# Minibinder design against a TfoX/Sxy family protein

The target was a TfoX/Sxy family protein from Acuticoccus.

Target sequence: MDEADLQDLFAPFGPVTVNRMFGGKGVWADGVMIALVAYGELYMKTDAANAPMFEGEAPFSFRRGEKTITTNLVKLPAACFDDADMLVRYAASSLEAARRSAAKKPPRRARRGVRKER

Starting binder sequence: HAVNIDELVQKAAEELARDAKQNPGEDAIAYAMHIFMELMEEFQQAMAKSGSSAESRERFRRSFEKHKPRMQRFAERLEKEQKKKQ

Folding the sequences together gives this model.
């Protein structure tokens, strides 16, 4: 799925920009990242507020040693590829989730999930 | 306090290179994507706290683009090594 494909998909929602990310692609709207393309799948930004919309969809996950890291990016439901109204609802929910995340807390310079402060 | 974006991007690239040597396997690219996403989110949170602006976001984008070729060569090397194992 190249940049033109992503721009066409998200066109009903609005303009997006795309950048390469280590063999994947980041999708940006209004200055925040709303989605990731990884391993041929499109994952949308979620948080507690919009997570119910994605019930049953697989998150972007990977193993790190013996741990499984599960992200807050969740696969876009397949119906969204054929339903522009549904695509708009899901993309808008991901934009709002990304905005909430950007407003939440100052960075601690994340140490790969370690964040214990003294 | 101002975030040094160039330093953050440089340190992320070095950590990804070190991590790939210490943890060879099919999840290395996924880990690299995750680290980069965390870096981008951390930057956006810092901008929101300090009164983010389009100029600050554009400055970050330019800094990232400056370091992107190094990070992409690293990711491409990992992809090639994983394909050879298949």
């Amino acid at each position: 799925m190249d940049e033109a494909d992503l721009q066409d998909l998200f066109a009903p929602f609005g303009p997006v920009t795309v950048n390469r990310m280590f063999g994947g692609k980041g999708v940006w709207a209004d200055g925040v990242m709303i989605a990731l393309v990884a391993y041929g799948e499109l994952y949308m930004k979620t948080d507690a507020a919009n997570a119910p919309m994605f019930e049953g969809e697989a998150p972007f996950s990977f193993r790190r040693g013996e741990k499984t890291i599960t992200t807050n990016l969740v696969k876009l439901p397949a119906a969204c590829f054929d339903d522009a109204d549904m695509l708009v609802r899901y993309a808008a929910s991901s934009l709002e989730a990304a905005r909430r995340s950007a407003a939440k807390k100052p960075p601690r310079r994340a140490r790969r999930g370690v964040r214990k402060e003294r | 306090h101002a975030v040094n974006i160039d330093e953050l991007v440089q340190k992320a690239a070095e950590e990804l290179a070190r991590d790939a040597k210490q943890n060879p396997g099919e999840d290395a690219i996924a880990y690299a994507m995750h680290i980069f996403m965390e870096l981008m989110e951390e930057f956006q949170q810092a901008m929101a706290k300090s009164g983010s602006s389009a100029e600050s976001r554009e400055r970050f984008r330019r800094s990232f683009e400056k370091h992107k070729p190094r990070m992409q060569r690293f990711a491409e090397r990992l992809e090639k090594e994983q394909k050879k194992k298949q």

Every structure and every effect on binding described here came from computational prediction, and none was measured.

## Helices 2 and 3 and the adjoining loops

The first variant combined K49G, in a binder loop, with K68Q, in helix 3. Neither lysine had assignable contacts, because the starting design could not be placed reliably on the target. The pair was computed to be favorable and became the template. Q68 lay against target R20 and hydrogen bonded to its backbone, while G49 had no lasting partner. Removing a positive charge beside an arginine may have helped, but the two mutations were not tested separately.

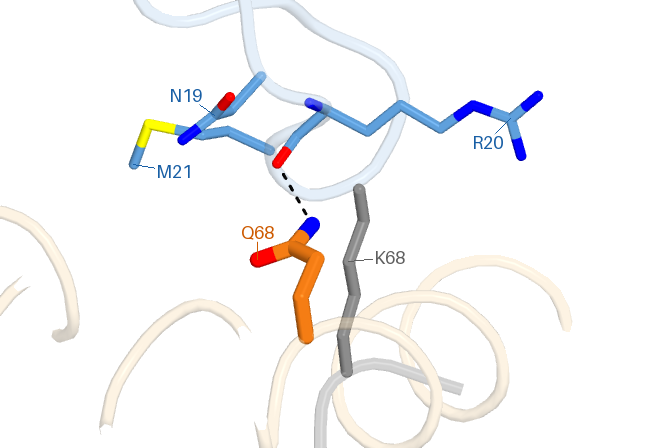
K68Q beside target N19, R20 and M21, with the old side chain in gray, the new one in orange and target residues in blue. The close-ups each come from a single predicted structure, whose polar contacts are dashed; the text counts only contacts that most of the models share.

E42T+A48L changed two helix 2 residues at the rim, where E42 had grazed target R109 and A48 had grazed target A102 and A103. The computed effect was neutral, and the template stayed. Neither new side chain held a contact, suggesting that these positions contributed little.

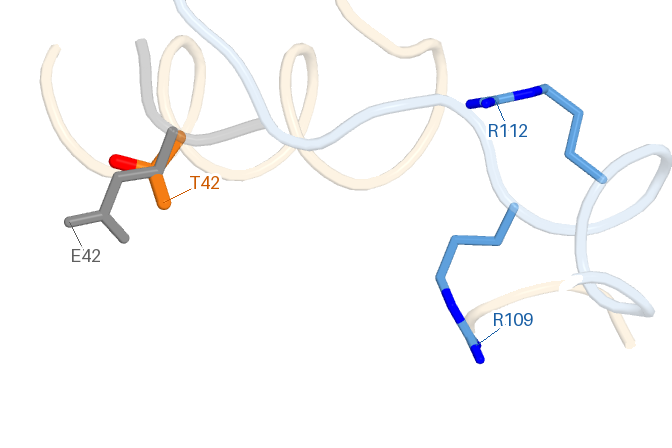
E42T, shown with target R109 and R112.

A30W put a large aromatic ring in helix 2, where alanine had rested on target F62. Predicted binding was essentially unchanged, and the mutation was not kept. The tryptophan reached target G23, G24, A38, Y39, F60 and F62 and hydrogen bonded to Y39, while binder D27 lost its backbone hydrogen bond to target R64. There was evidently room for the ring, but the added contacts brought no net gain.

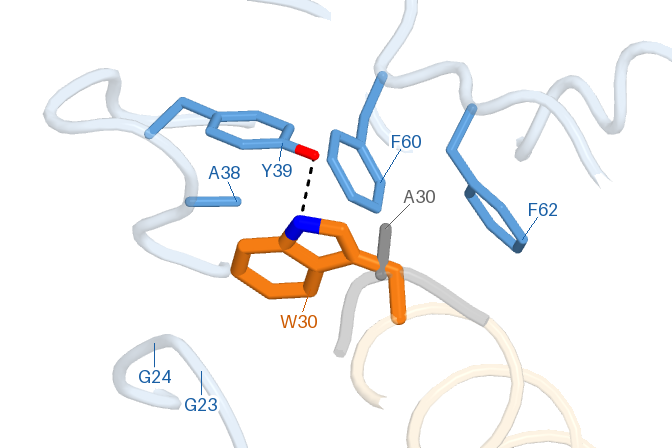
A30W among target G23, G24, A38, Y39, F60 and F62.

E42R reversed the charge of the glutamate that had brushed target R109. This too was computed to be neutral and was left behind. The arginine found no regular partner, consistent with a rim position that was indifferent to charge.

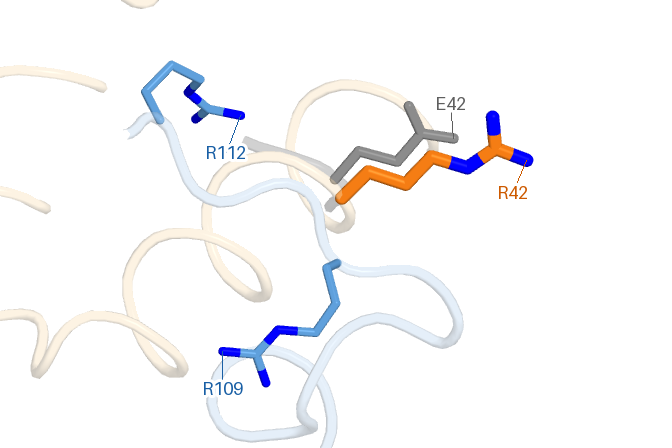
E42R, shown with target R109 and R112.

In D27E+H34R, the binder's loop aspartate had hydrogen bonded to target Y39 and, through its backbone, to target R64. H34, in helix 2, had lain against target F62 and I69. The variant was computed to be strongly unfavorable, and it could no longer be positioned with confidence. A long, charged arginine may have suited that nonpolar patch poorly, or the longer acid may have disturbed the loop; the pairing left this open.

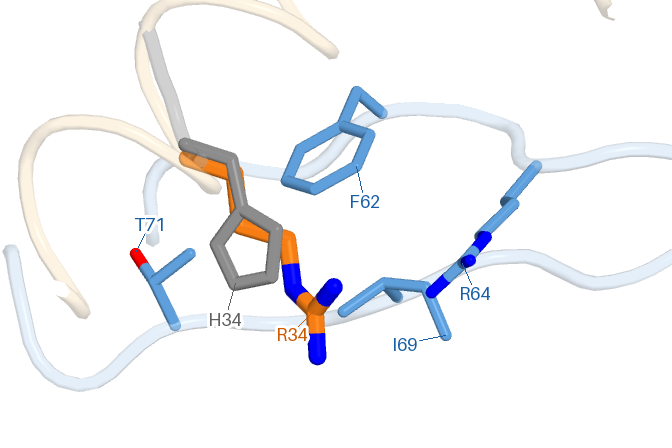
H34R near target F62, R64, I69 and T71.

## Around target R20, F22 and Y39

Q72D placed an acid in helix 3, where glutamine had made only glancing contact with target F22 and G23. The calculation came out favorable, and this variant became the template. D72 settled against target R20 and formed a salt bridge, the likely source of the gain. Binder Q68 also acquired a hydrogen bond to target N19, so two residues a helical turn apart now held the same target strand.

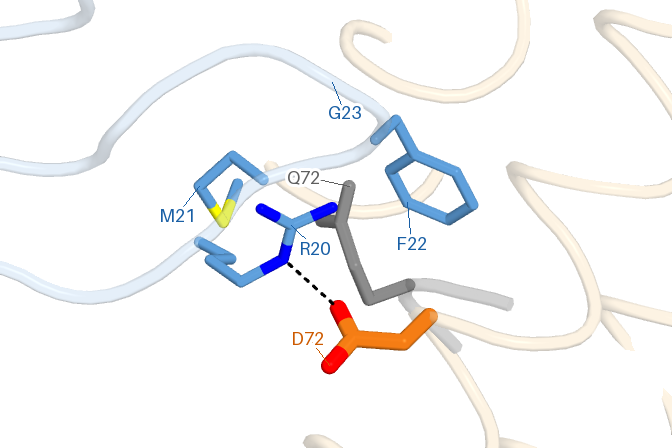
Q72D beside target R20, M21, F22 and G23.

I29N+E79L altered helices 2 and 3. I29 had leaned on target F22, and E79 had only skimmed target F22 and G23. Together the mutations were computed to be unfavorable and were dropped. N29 kept only faint contacts, L79 had no consistent partner, and binder M33 also lost F22. Poorer nonpolar cover for that ring was a plausible cause, although neither mutation was isolated.

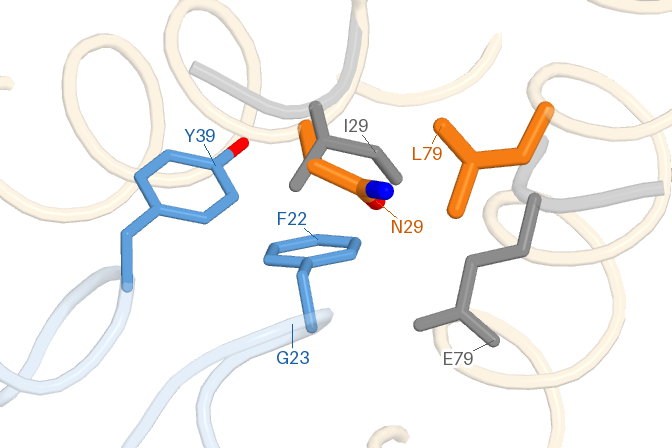
I29N and E79L, shown with target F22, G23 and Y39.

A30P+A48S replaced two helix 2 alanines. A30 had by then sat against target F60 and F62, while A48 lightly touched target A102. A favorable computed result made this the template. P30 contacted target Y39 and F62, and S48 remained marginal. Binder D27 regained its backbone bond to target R64 but lost its bond to Y39, and binder I29 left target F22. Proline near the start of a helix can stiffen the backbone while presenting a nonpolar ring to aromatic neighbors, which may have helped, though the serine's share was unknown.

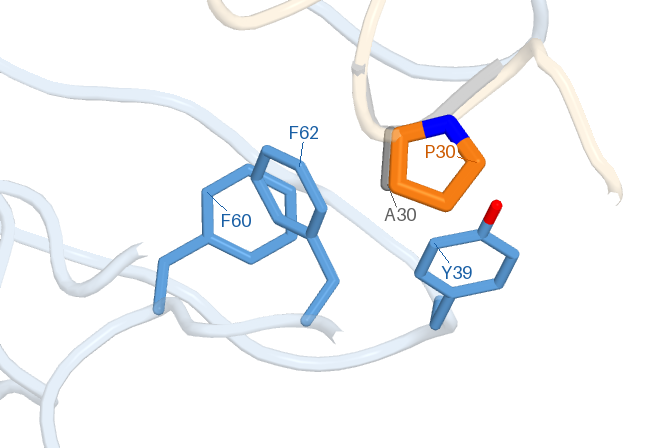
A30P against target Y39, F60 and F62.

E38K reversed the charge of a helix 2 residue with no stable target contact. It made no appreciable computed difference and was not adopted. The lysine came near target R109, but any repulsion was apparently too weak to matter at this edge.

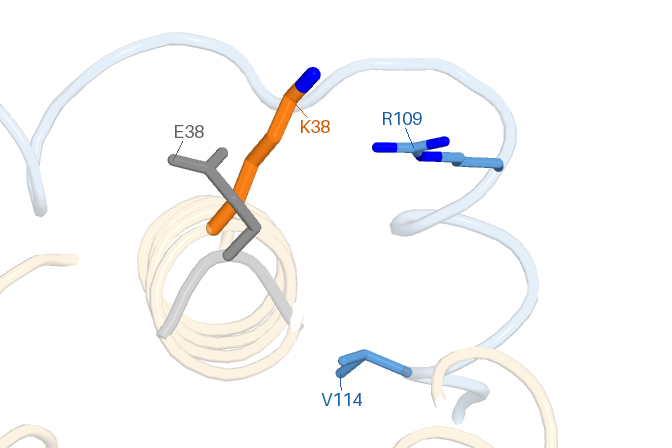
E38K, shown with target R109 and V114.

## Helix 3 near target W28 and the R64 contact

R61K shortened the basic helix 3 side chain that had lain on target W28. Although chemically conservative, it was computed to be strongly unfavorable. The binder shifted, and K61 touched target T17 instead of W28. Binder Y31 and H34 both lost target I69, and binder M40 lost target M33. Lysine lacks arginine's flat guanidinium group, which may have been what held this position against the tryptophan ring.

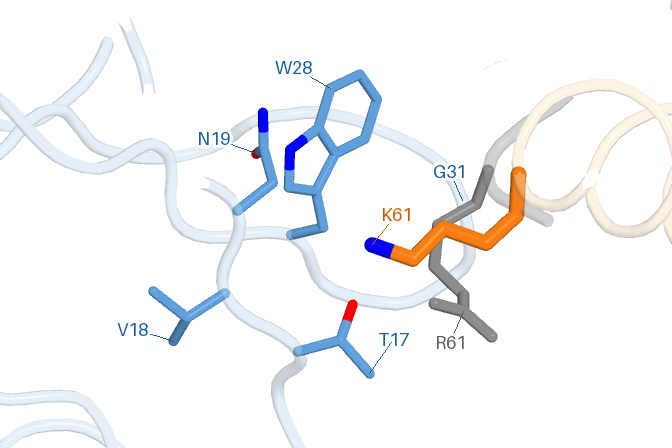
R61K among target T17, V18, N19, W28 and G31.

R61H exchanged the same arginine, with its contact to target W28, for an imidazole ring. This mutation was computed to be favorable and entered the template. H61 kept W28 and added target G31, while binder E58 gained a hydrogen bond to the G31 backbone despite approaching the like charge of target D30. The three residues seen at position 61 suggested that a planar group mattered more than positive charge, with the compact ring fitting best.

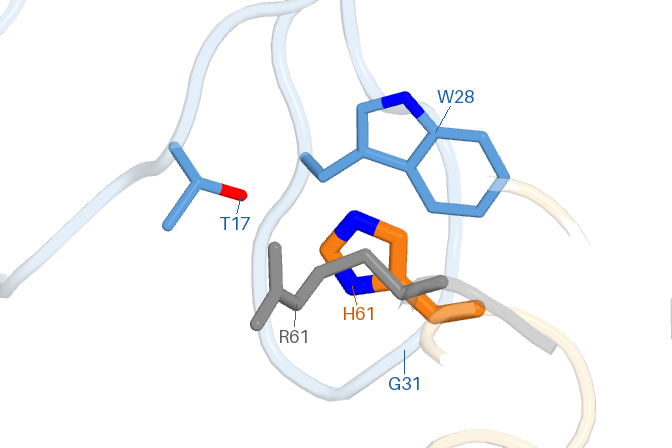
R61H beside target T17, W28 and G31.

D19E lengthened the helix 1 acid that had formed a salt bridge with target R64. The computed effect was strongly unfavorable, and no dependable binding arrangement remained. Because the charge was preserved, the extra methylene was the likely problem, although there were no contacts to show how.

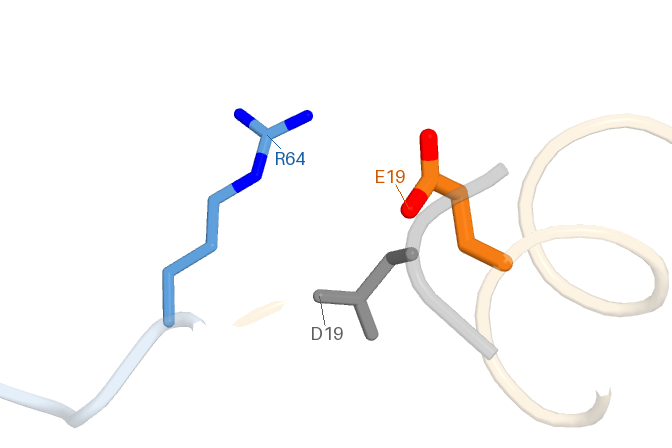
D19E, shown with target R64.

## Nonpolar contacts along the helices

E65L replaced a helix 3 glutamate that had just reached target T17. The prediction was favorable, and leucine was carried into the template. L65 rested against target N19, and binder Q68 gained contact with target R20. Leucine probably covered this strand surface better than a charged group with no partner, and it also suits a helix well.

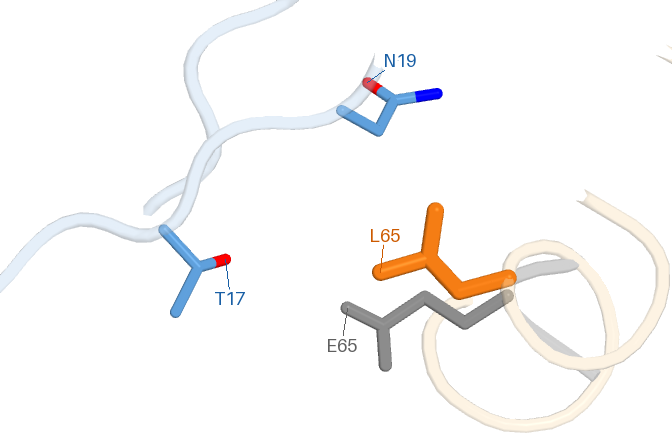
E65L beside target T17 and N19.

M33L introduced a branched side chain in helix 2, where methionine had touched target F22, A38, Y39 and F60. The swap was computed to be about neutral, so methionine was retained. Leucine kept F22 and F60 and traded the other two for target M21. This hydrophobic patch appeared to accept either shape.

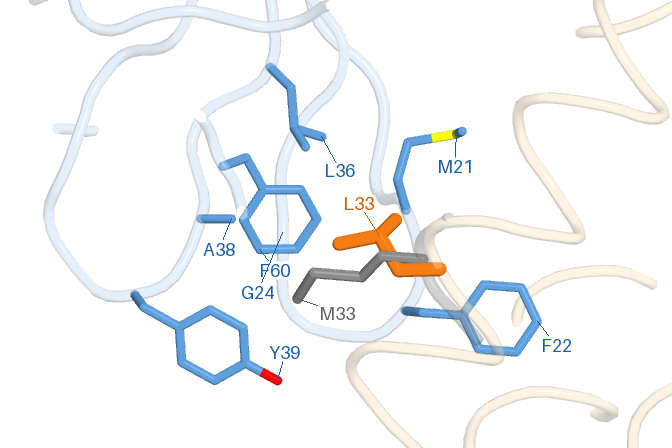
M33L among target M21, F22, L36, A38, Y39 and F60.

## Polar contacts and loop positions

D19Q substituted a neutral amide for the aspartate paired with target R64. It was computed to be strongly unfavorable. Q19 still touched R64 and hydrogen bonded to it, but the salt bridge was gone. Binder N23 and D27 lost their R64 contacts, and binder Y31 lost target I69. Glutamine shares glutamate's extra length, so a longer reach may have displaced the arginine from its other partners, with the missing charge a possible further cost.

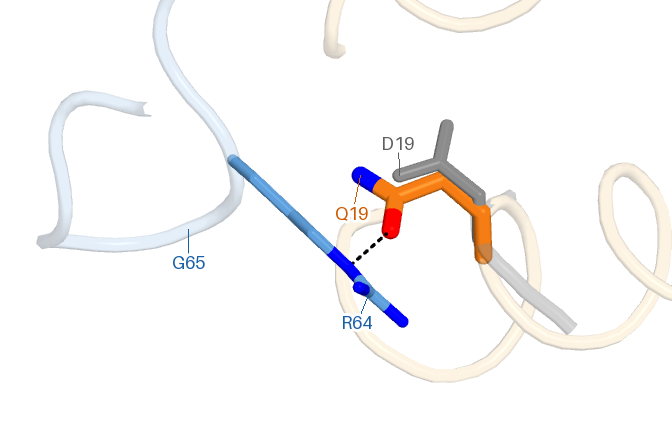
D19Q near target R64 and G65.

D27P placed proline in the binder loop, at a residue whose backbone had hydrogen bonded to target R64. Here the computed outcome was also strongly unfavorable. The bond itself survived, but binder N23 lost R64, binder M33 lost target Y39 and binder H34 lost target T71. New contacts from binder I29 to target F22 and binder F64 to target M21 did not compensate. Aspartate may have helped shape the entry into helix 2, a role that both replacements tried here could have disturbed.

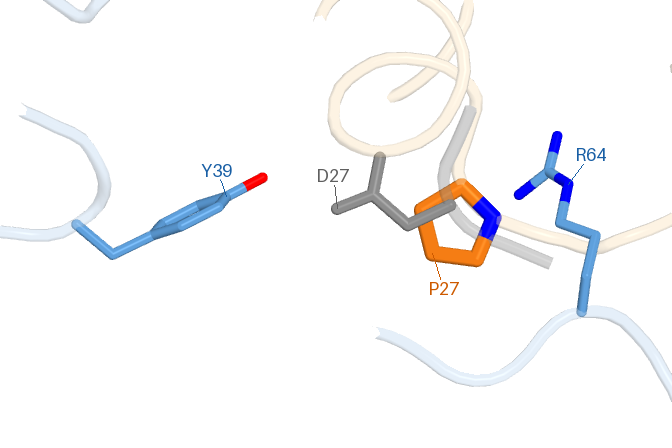
D27P, shown with target Y39 and R64.

R57E+D72N changed two charged residues in helix 3. R57 had formed a salt bridge and a backbone-directed hydrogen bond with target D30, and had touched target G31, V32 and the like-charged R99. D72 had paired with target R20. The combination was computed to be strongly unfavorable. Both salt bridges disappeared, leaving only slight contacts at either position, and E57 brought an acid near target D30. Lost charge pairing was the likely reason, but the cost could not be divided between the sites.

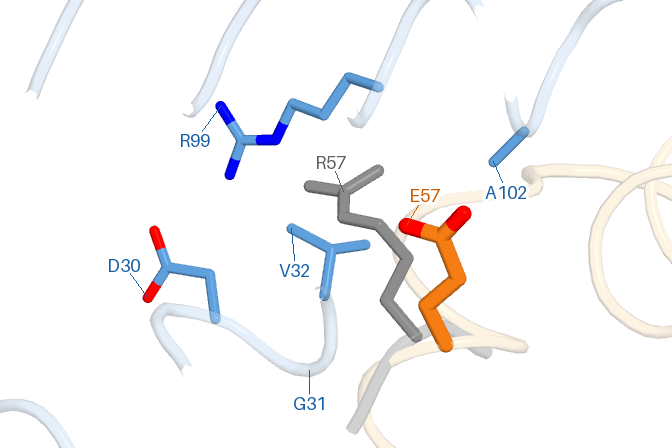
R57E near target D30, G31, V32, R99 and A102.

G49E added a side chain to the loop glycine that had grazed target A103. The variant was computed to be unfavorable, and glycine stayed. E49 made no persistent contact, and binder M33 lost target Y39. The contacts offered no clear explanation, though the loop may have needed glycine's backbone freedom.

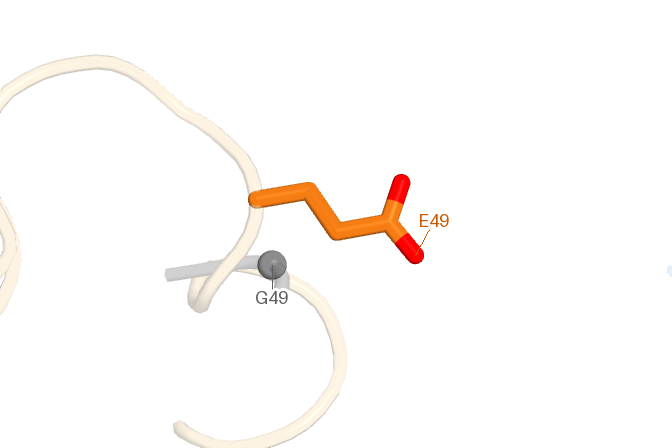
G49E, with no target residue close enough to be drawn.

D19E was tried again, now on the template carrying L65, in which D19 still paired with target R64. Once more it was computed to be strongly unfavorable. This time E19 lay against R64 and kept the salt bridge, while binder M33 lost target Y39. The contacts did not account for so large a penalty, but all the results at position 19 pointed to a preference for aspartate's short reach.

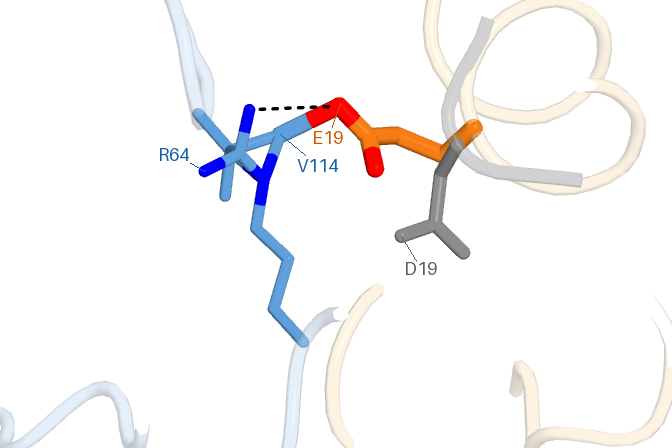
D19E, shown with target R64 and V114.

## The resulting design and the target's preferences

The best design overall carried A30P+A48S+K49G+R61H+E65L+K68Q+Q72D. Its computed binding was far more favorable than that of the starting design, and its interface was predicted with confidence.

Final binder sequence: HAVNIDELVQKAAEELARDAKQNPGEDAIPYAMHIFMELMEEFQQAMSGSGSSAESRERFHRSFLKHQPRMDRFAERLEKEQKKKQ

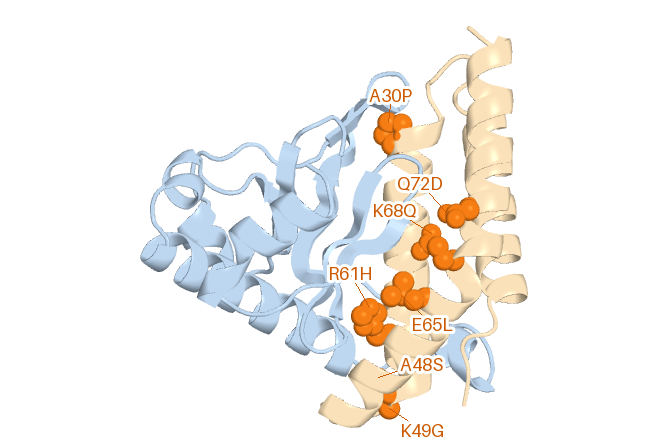
The whole final complex, with the target in pale blue, the binder in pale orange and side chains that differ from the start as orange spheres.

The predictions favored a nonpolar center bordered by well-placed polar groups. In helix 2, binder P30, Y31, M33 and H34 covered the target surface formed by Y39, F60, F62 and I69, with leucine an acceptable alternative at position 33. Target F22 was surrounded by binder A32, M33, F36, F74, A75 and L78. Target W28 met binder M40, F60, H61 and F64, of which only position 61 was varied; it favored a compact, planar side chain.

Along target N19 and R20, the preferred binder residues were leucine at 65, a hydrogen-bonding glutamine at 68 and aspartate at 72. Target R64 favored aspartate specifically at binder position 19, supported by the loop containing N23 and D27. Binder R57 supplied the countercharge for target D30, though it was changed only together with D72. Binder E41 paired with target K45 and was never varied.

The predictions argued against longer side chains at binder position 19, proline at 27, lysine at 61 and glutamate in place of G49. They also disfavored the combinations D27E+H34R, I29N+E79L and R57E+D72N. Extra bulk at position 30 and charge reversals at 38 and 42 offered no computed benefit. Near the main contacts, the favored designs matched length and shape as well as charge, since even conservative substitutions there could carry large predicted penalties.